User: The target is a conserved conjugative plasmid protein from Sulfolobus acidocaldarius, or possibly one domain of it: MTPQECEIIINPEGFRVNSCTGEIIDEDIPIINNNSYTDFSAIEYYSSKREKRDTNTKLHRKSTKDIILQYILSRLCDEEKDLFYHILAKFEKQDPALLLAIFEFVLEKHGRRVNREYMEFLRQKGIGAYAIRQRKKLLRSMRIDPLELYFNKLDEEKRKEAKELYTLLSKYYPGFHELKTREKLELIKKYSQDYKLRNKLILKEYEWITYSSLTALSPLRFL

The starting design is a 92-residue minibinder: SKEEVIEMQEMIVDMAEKIVRKRKADDDDVNELQNTAANVYKRLMDEPGVLEFLAAAFWFLRAVRQGHDEDDIKSQEKNLEEMKKLLEEAKQ

The two are predicted to dock like this:
């Protein structure tokens, strides 16, 4: 597609993008995203039909970014969408490869794998695995904690308690860090609701202190 | 003995009440409570109800170490109330 046929359009996230490539162009203009973006395919179909009759503009054409975003959102559950948008909000510029990198990252955190249908989608859109891999490398270096989204939904008192349980579980529950995000959340909820489990957990924290207080005035490690 | 459990738990509750009243505990107050609780753990952990009481005391100490904003004070008070409840149960 030539530059004369490519237009600047507004995607569902409110960014101005090149209609042919999906590259984000918007640096300086605030764009208000609205709820109608979920119906883009229907809206663009009817708008395109009418605009071919009445207008020279092609602002209604779907960009590569829009197609990719629609693909991603249709394949994520609500919990996964929340994490996706949480990560996406950390970037000022968002290109198609970044969207797909975040998608793969979110799936990995939830224990899911991409399939052959996804690989075919990538080939059809001409998006290289190298570009995605480089952006995933950045995401891993950011040390994104998927559990912060859960914590931010809690009121302040419950948030502090949940973070304390996370800290204690990461110290004293074998294999906690290897658990999937959903499994970690389930454990935190379980320990929050069961005082016997809470009590066992906090007593593990203070067992070492008790031993040190009774065995020596100087610091000692287990022999 | 039951009498020793009640005496030590009353001491710990008094220390915790002092910390809550100050609304900003220093290290000496925290260490005093922690050392007393550790001694109770070693000497009295097999007595009925003591581990539940000590868990409440340790949650109290952890809340104190998080800070002294209004939510931290509410957490301290919640654990103090649990300690007081368990102390009254022990007296029966």
């Amino acid at each position: 597609m030539t530059p004369q046929e490519c237009e600047i359009i507004i995607n569902p996230e409110g960014f101005r993008v090149n209609s042919c490539t999906g590259e984000i162009i918007d640096e300086d203009i605030p764009i208000i995203n609205n709820n109608s973006y979920t119906d883009f395919s229907a809206i663009e179909y009817y708008s395109s039909k009418r605009e071919k009759r009445d207008t020279n503009t092609k602002l209604h054409r779907k960009s590569t970014k829009d197609i990719i975003l629609q693909y991603i959102l249709s394949r994520l559950c609500d919990e996964e969408k929340d994490l996706f948008y949480h990560i996406l909000a950390k970037f000022e510029k968002q290109d198609p490869a970044l969207l797909l990198a975040i998608f793969e990252f979110v799936l990995e955190k939830h224990g899911r794998r991409v399939n052959r249908e996804y690989m075919e989608f990538l080939r059809q859109k001409g998006i290289g695995a190298y570009a995605i891999r480089q952006r995933k490398k950045l995401l891993r270096s950011m040390r994104i904690d998927p559990l912060e989204l859960y914590f931010n939904k809690l009121d302040e008192e419950k948030r502090k308690e949940a973070k304390e349980l996370y800290t204690l579980l990461s110290k004293y529950y074998p294999g906690f860090h290897e658990l999937k995000t959903r499994e970690k959340l389930e454990l935190i909820k379980k320990y929050s609701q069961d005082y016997k489990l809470r009590n066992k957990l906090i007593l593990k924290e203070y067992e070492w202190i008790t031993y040190s207080s009774l065995t020596a005035l100087s610091p000692l490690r287990f022999l | 003995s039951k009498e020793e459990v009640i005496e030590m738990q009353e001491m710990i509750v008094d220390m915790a009440e002092k910390i809550v009243r100050k609304r900003k505990a220093d290290d000496d107050d925290v260490n005093e409570l922690q050392n007393t609780a550790a001694n109770v753990y070693k000497r009295l952990m097999d007595e009925p109800g003591v581990l539940e009481f000590l868990a409440a005391a340790f949650w109290f100490l952890r809340a104190v170490r998080q800070g002294h904003d209004e939510d931290d004070i509410k957490s301290q008070e919640k654990n103090l109330e649990e300690m007081k409840k368990l102390l009254e149960e022990a007296k029966q």

Where is the site?

Advisor: It lies on target helices, from E156 to K171 and from Y195 to T210, and mixes charged residues with hydrophobic ones. Residues numbered above 92 are the target's; the rest are the binder's. All structures and binding outcomes here come from computation, not measurement. Each variant is compared with the reference, the best design so far, which is initially the starting design.

User: What does L51E/D72R do?

Advisor: These sit on binder helices 3 and 4. The starting design has no reliable placement on the target, so its residues have no known partners. Computed binding is about unchanged. E51 forms a salt bridge with K200 and touches L203, while R72 puts a positive charge near K160, so attraction and repulsion may cancel.

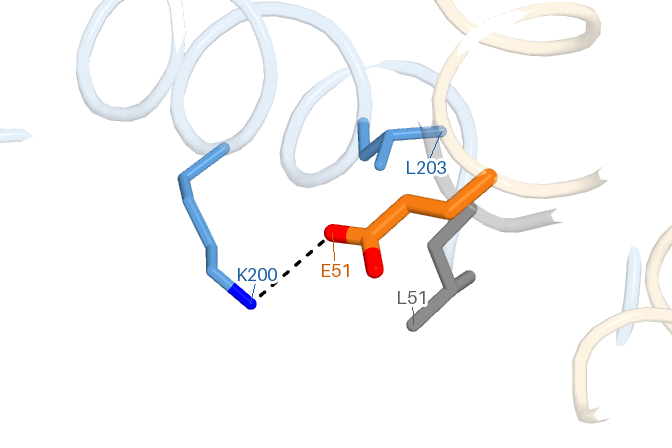
L51E with target K200 and L203; close-ups show old side chains in gray, new ones in orange and target residues in blue. These views use one predicted model apiece and draw its polar contacts as dashes; only those that persist from model to model count as bonds in the text.

User: How about K42S/R62Q?

Advisor: This removes positive charges from helices 2 and 3. Computed binding goes down. The variant cannot be placed with confidence either, so contacts offer no explanation.

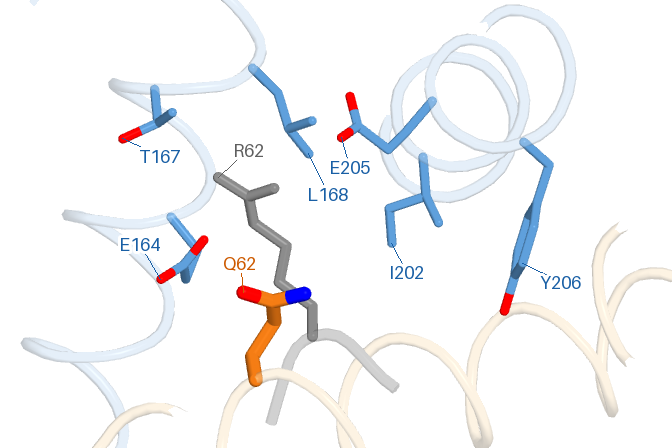
R62Q, with target residues including E164, L168 and E205.

User: And A55Y/W59Q/R62V/D71R?

Advisor: Helix 3 gains a tyrosine and loses a tryptophan and an arginine, while a charge flips on helix 4. Computed binding drops, with the pose still uncertain. Giving up tryptophan's broad nonpolar surface may contribute.

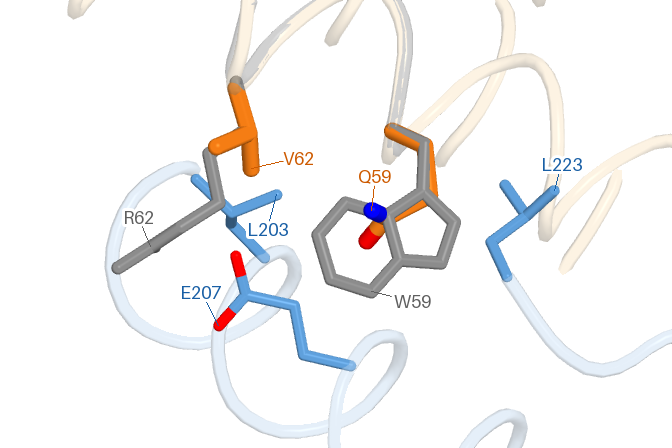
R62V and W59Q, the old binder overlaid on the new pose, with target L203, E207 and L223.

User: What happens with A38L/L51R/E52K/D72E?

Advisor: Helix 2 gains bulk, helix 3 becomes more positive, and an acid on helix 4 lengthens. Computed binding goes down, and no dependable pose shows why.

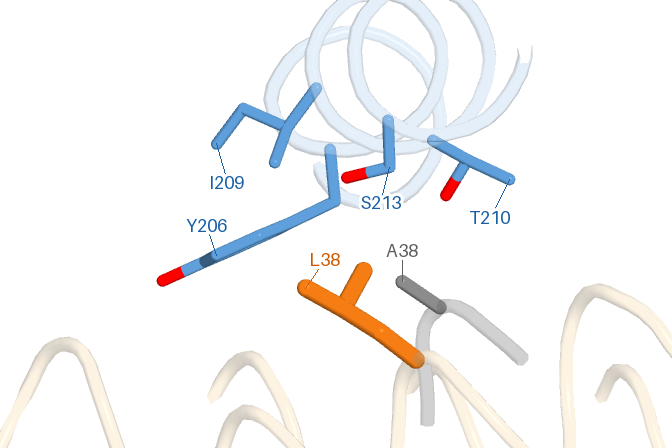
A38L with target Y206, I209, T210 and S213.

User: What about K42N/A55F?

Advisor: A helix 2 lysine turns neutral and a helix 3 alanine becomes aromatic. The pair lowers computed binding and leaves the placement unresolved. A large ring may fit poorly at 55, though neither this variant nor the one with A55Y isolates that.

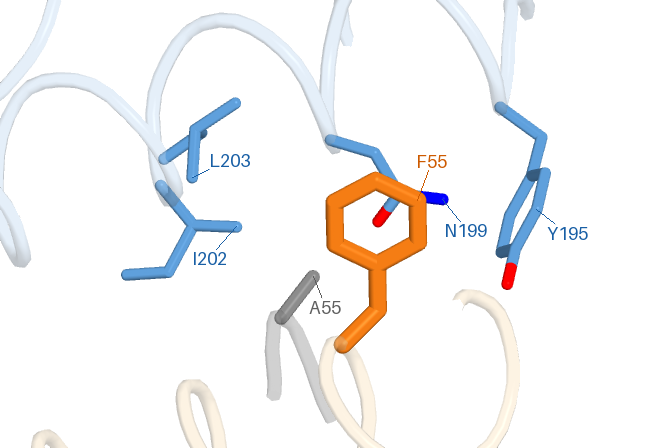
A55F with target Y195, N199, I202 and L203.

User: How does L54Y/Q66W/D71R/D72E fare?

Advisor: It puts aromatics on helix 3 and alters neighboring acids on helix 4. Computed binding falls, with no trustworthy contacts to interpret.

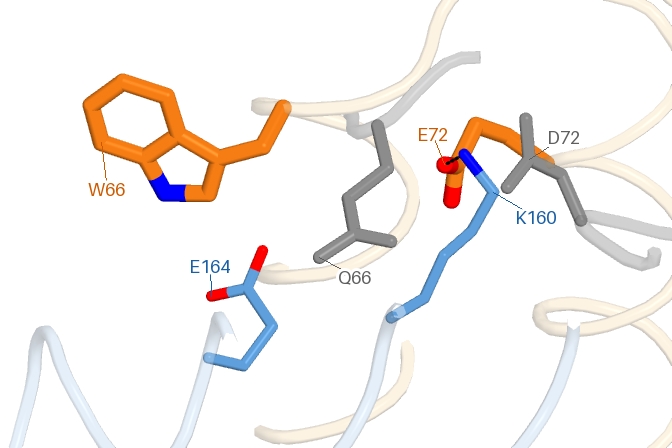
Q66W and D72E with target K160 and E164.

User: And A55E/F58L?

Advisor: Both are on helix 3, adding an acid and shrinking a hydrophobic side chain. Down goes computed binding. The pose remains doubtful, so the cause is unclear.

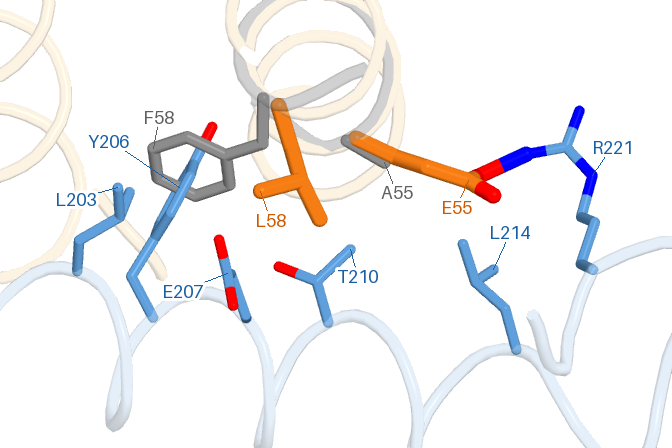
F58L and A55E, the old binder overlaid on the new pose, with target residues including L203, Y206 and E207.

User: What does A38L/R62M/R65K/K78F do?

Advisor: It makes helices 2, 3 and 4 more hydrophobic and swaps one basic residue for another. Computed binding goes down, again without a settled pose. Every variant replacing R62 so far has lost ground, though always alongside other mutations.

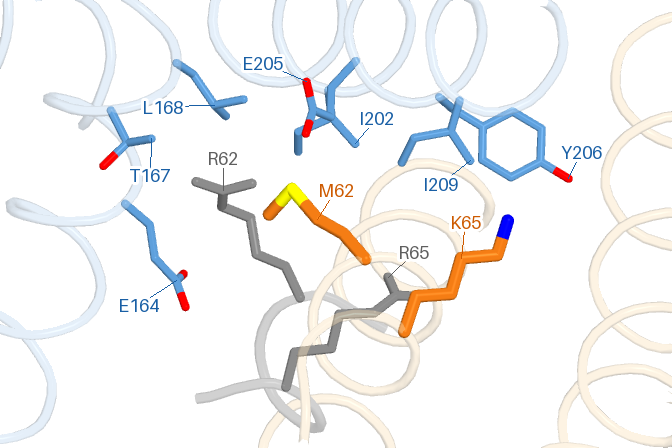
R62M and R65K, with target residues including E164, L168 and E205.

User: What about N39H/Q66A?

Advisor: These replace amide side chains on helices 2 and 3. Computed binding holds about level and the placement stays uncertain, so the starting design remains the reference.

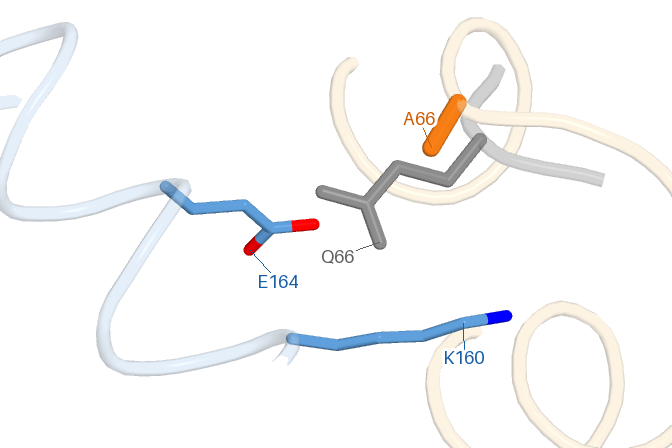
Q66A with target K160 and E164.

User: And F58R/S75L?

Advisor: An aromatic on helix 3 becomes basic, and a small polar residue on helix 4 becomes hydrophobic. Computed binding goes up, and a confident pose appears. R58 lies against I202, E205 and Y206 and forms a salt bridge with E205, while L75 just grazes E157. Arginine plausibly suits this mixed patch, offering a nonpolar stem and a charged tip, but either mutation could be responsible. This becomes the reference.

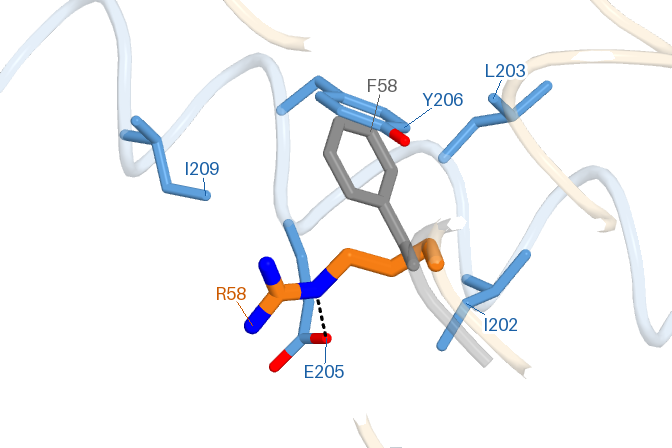
F58R, with target residues including I202, E205 and Y206.

User: What does Q34V/A37R/L54A/A55V do to that?

Advisor: On helix 2, Q34 touches I209 and A37 touches Y206. On helix 3, L54 rests against Y206, with a backbone hydrogen bond to it, and A55 meets N199 and L203. Computed binding goes down sharply, and the pose becomes unreliable. Enlarging the alanines may crowd the interface, while trimming L54 may leave Y206 less covered.

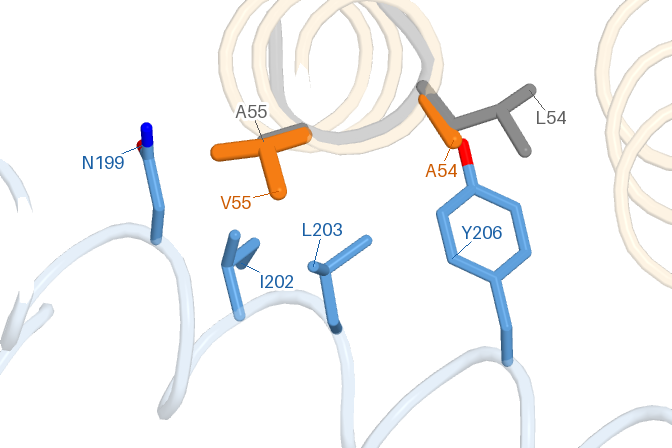
A55V and L54A, overlaid on the reference pose, with target N199, I202, L203 and Y206.

User: How about D14S/Q34R/A63M/D72N?

Advisor: D14 on helix 1 and A63 on helix 3 have no lasting target contact. Q34 touches I209, and D72 forms a salt bridge with K160. Computed binding goes up by a large margin. M63 now reaches E164, and N72 both leans on K160 and hydrogen bonds to it; S14 and R34 make no consistent contact. Added packing, and less negative charge facing a glutamate-rich helix, may explain the gain. All four mutations carry into the new reference.

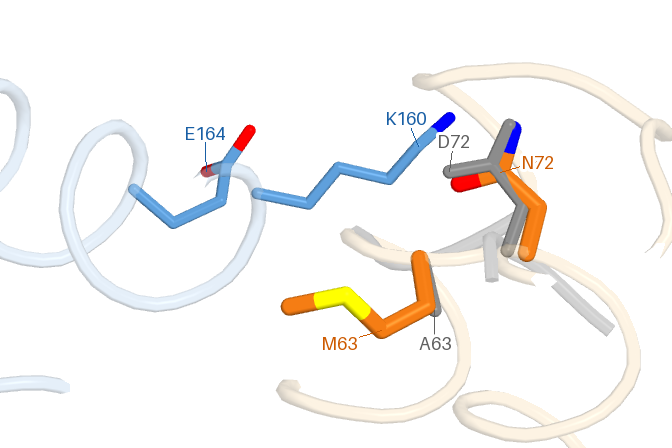
D72N and A63M, the old binder overlaid on the new pose, with target K160 and E164.

User: And D71T/N79Y?

Advisor: Both are on helix 4, where D71 lies against E156 and K160, and N79 only brushes R198. Computed binding rises. T71 hydrogen bonds to E156 and touches E157 and K160 too. Y79 rests on R198 and hydrogen bonds to it and to E161. Threonine probably relieves repulsion between acids, and tyrosine has the reach asparagine lacks. R65 also ends up near the like-charged K171, but this variant takes over as the reference.

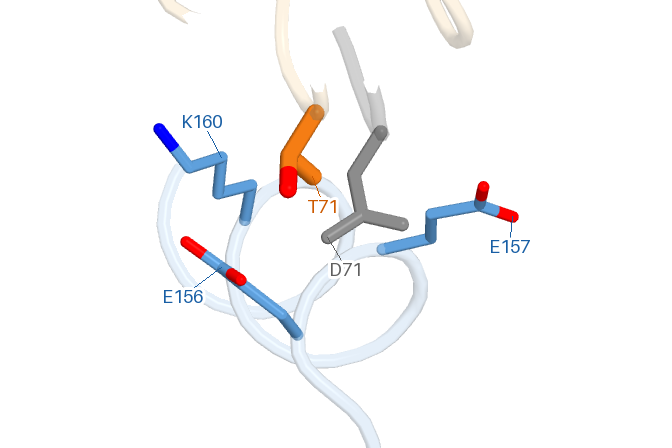
D71T with target E156, E157 and K160.

User: What happens with R58A/Q66E?

Advisor: R58 covers I202, E205 and Y206, with its salt bridge to E205. Q66 touches and hydrogen bonds to both E164 and K160, the latter through the lysine's backbone. Computed binding hardly moves, so the reference stays. A58 still contacts I202 and Y206, with a backbone hydrogen bond to Y206. E66 loses the hydrogen bonds and sits against the like-charged E164. R65 no longer lies near K171, which may compensate, but the contacts don't fully explain this tolerance.

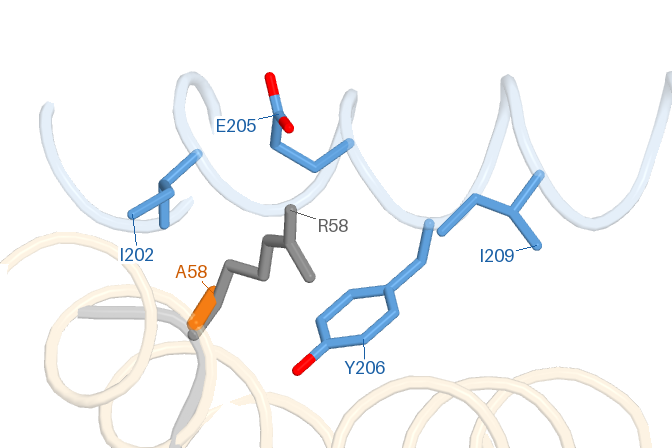
R58A with target I202, E205, Y206 and I209.

User: What about A37Y/Q66Y?

Advisor: A37 sits against Y206, and Q66 spans K160 and E164. Computed binding drops steeply, and no reliable pose survives. This variant and the one with A37R both put bulk beside Y206, suggesting little room at 37, though Y66 could share the blame.

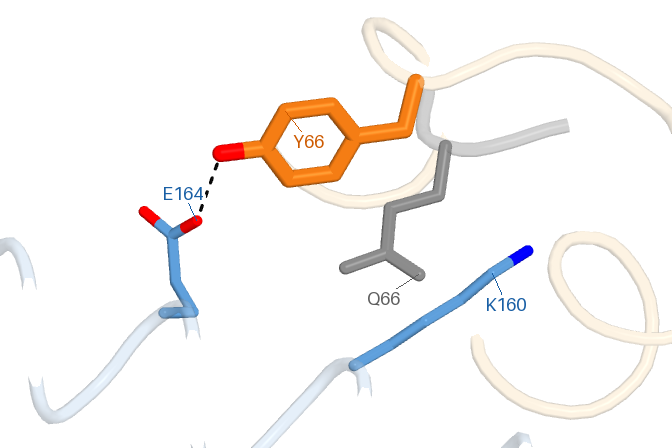
Q66Y with target K160 and E164.

User: And R58M/K78R?

Advisor: R58 pairs with E205. K78, on helix 4, pairs with E161 but lies near the positive R198. Computed binding stays about the same, and the reference stands. M58 keeps the packing against I202, E205 and Y206, and R78 forms salt bridges with E157 and E161. Elsewhere, R34 reaches I209 and R65 leaves K171. Together with the R58A variant, this suggests the salt bridge from 58 is dispensable in this design.

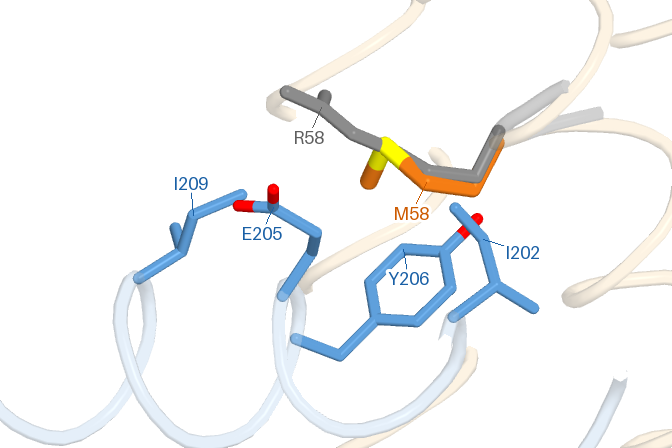
R58M with target I202, E205, Y206 and I209.

User: How does Y41R/L75G fare?

Advisor: Y41, on helix 2, lies against Y206 and E207, and L75 by now nestles among E157, K160 and E161. There is a large fall in computed binding. R41 keeps only Y206, G75 holds no contact, and R65 is no longer near K171. Lost packing is the likely cause, since leucine can cover the nonpolar stems of charged residues. Glycine may also destabilize helix 4.

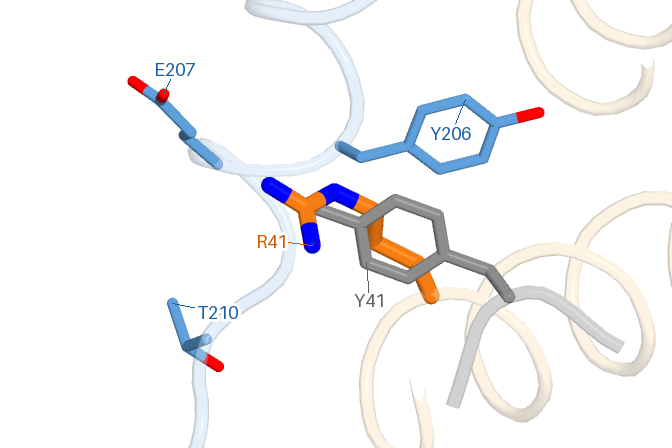
Y41R with target Y206, E207 and T210.

User: What does L54F/R58E/K74M/K78R do?

Advisor: L54 contacts Y206, R58 pairs with E205, K74 on helix 4 skims E157, and K78 pairs with E161. Computed binding goes down heavily. F54 touches L203 and Y206 but loses the backbone hydrogen bond. E58 touches I202 and hydrogen bonds to Y206, but leaves E205. M74 and R78 both meet E157, R78 through a salt bridge. Elsewhere, A37 loses Y206, Y41 loses E207, and R62 moves away from K171. The larger ring or the acid near E205 may shift the binder; K78R is less suspect, having been tolerated alongside R58M.

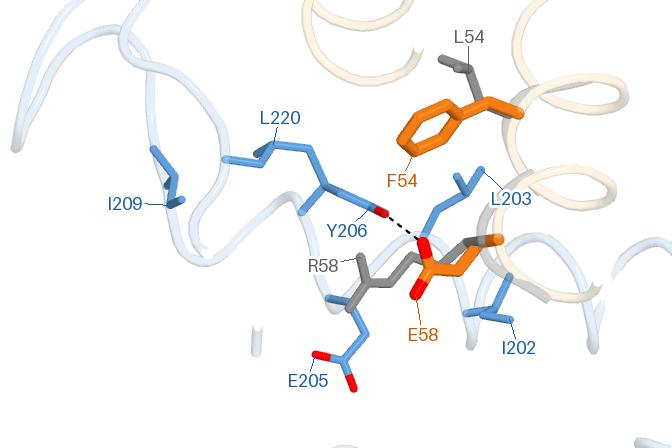
R58E and L54F, with target residues including I202, L203, E205 and Y206.

User: Which design comes out best, and what does this target want?

Advisor: The best carries D14S/Q34R/F58R/A63M/D71T/D72N/S75L/N79Y, with computed binding far above the start and a confidently modeled interface: SKEEVIEMQEMIVSMAEKIVRKRKADDDDVNELRNTAANVYKRLMDEPGVLEFLAAARWFLRMVRQGHDETNIKLQEKYLEEMKKLLEEAKQ

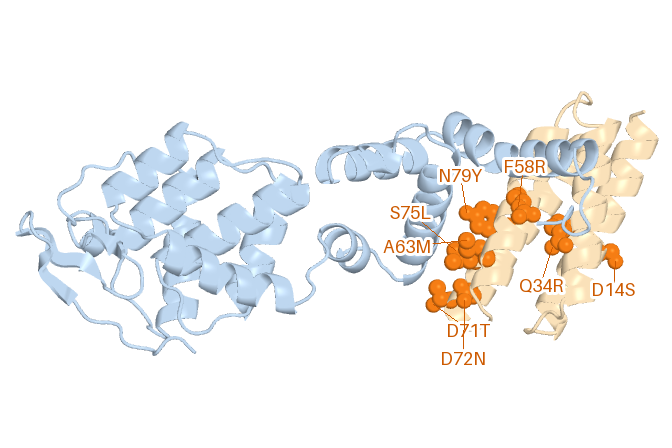
The final complex, target pale blue and binder pale orange, with side chains that differ from the start as orange spheres.

The predictions favor close packing around the target's Y206 and L203, with alanine at 37 and 55, tyrosine at 41 and leucine at 51 and 54. W59 spans both parts of the site, touching E164, L165, L168, R198 and I202, and R62 forms salt bridges with E164 and E205. Position 58 accepts arginine, methionine or alanine.

Along the charged stretch from E156 to E164, they favor mostly neutral side chains that pack or hydrogen bond: M63, Q66, T71, N72, L75 and Y79, which also reaches R198. Salt bridges from D69 to K160 and from K78 to E161 supplement these.

The predictions argue against bulk at 37 or 55, resizing L54, replacing Y41 or R62, glycine at 75 and an acid at 58. Each was tried only alongside other mutations, so these warnings are inferences.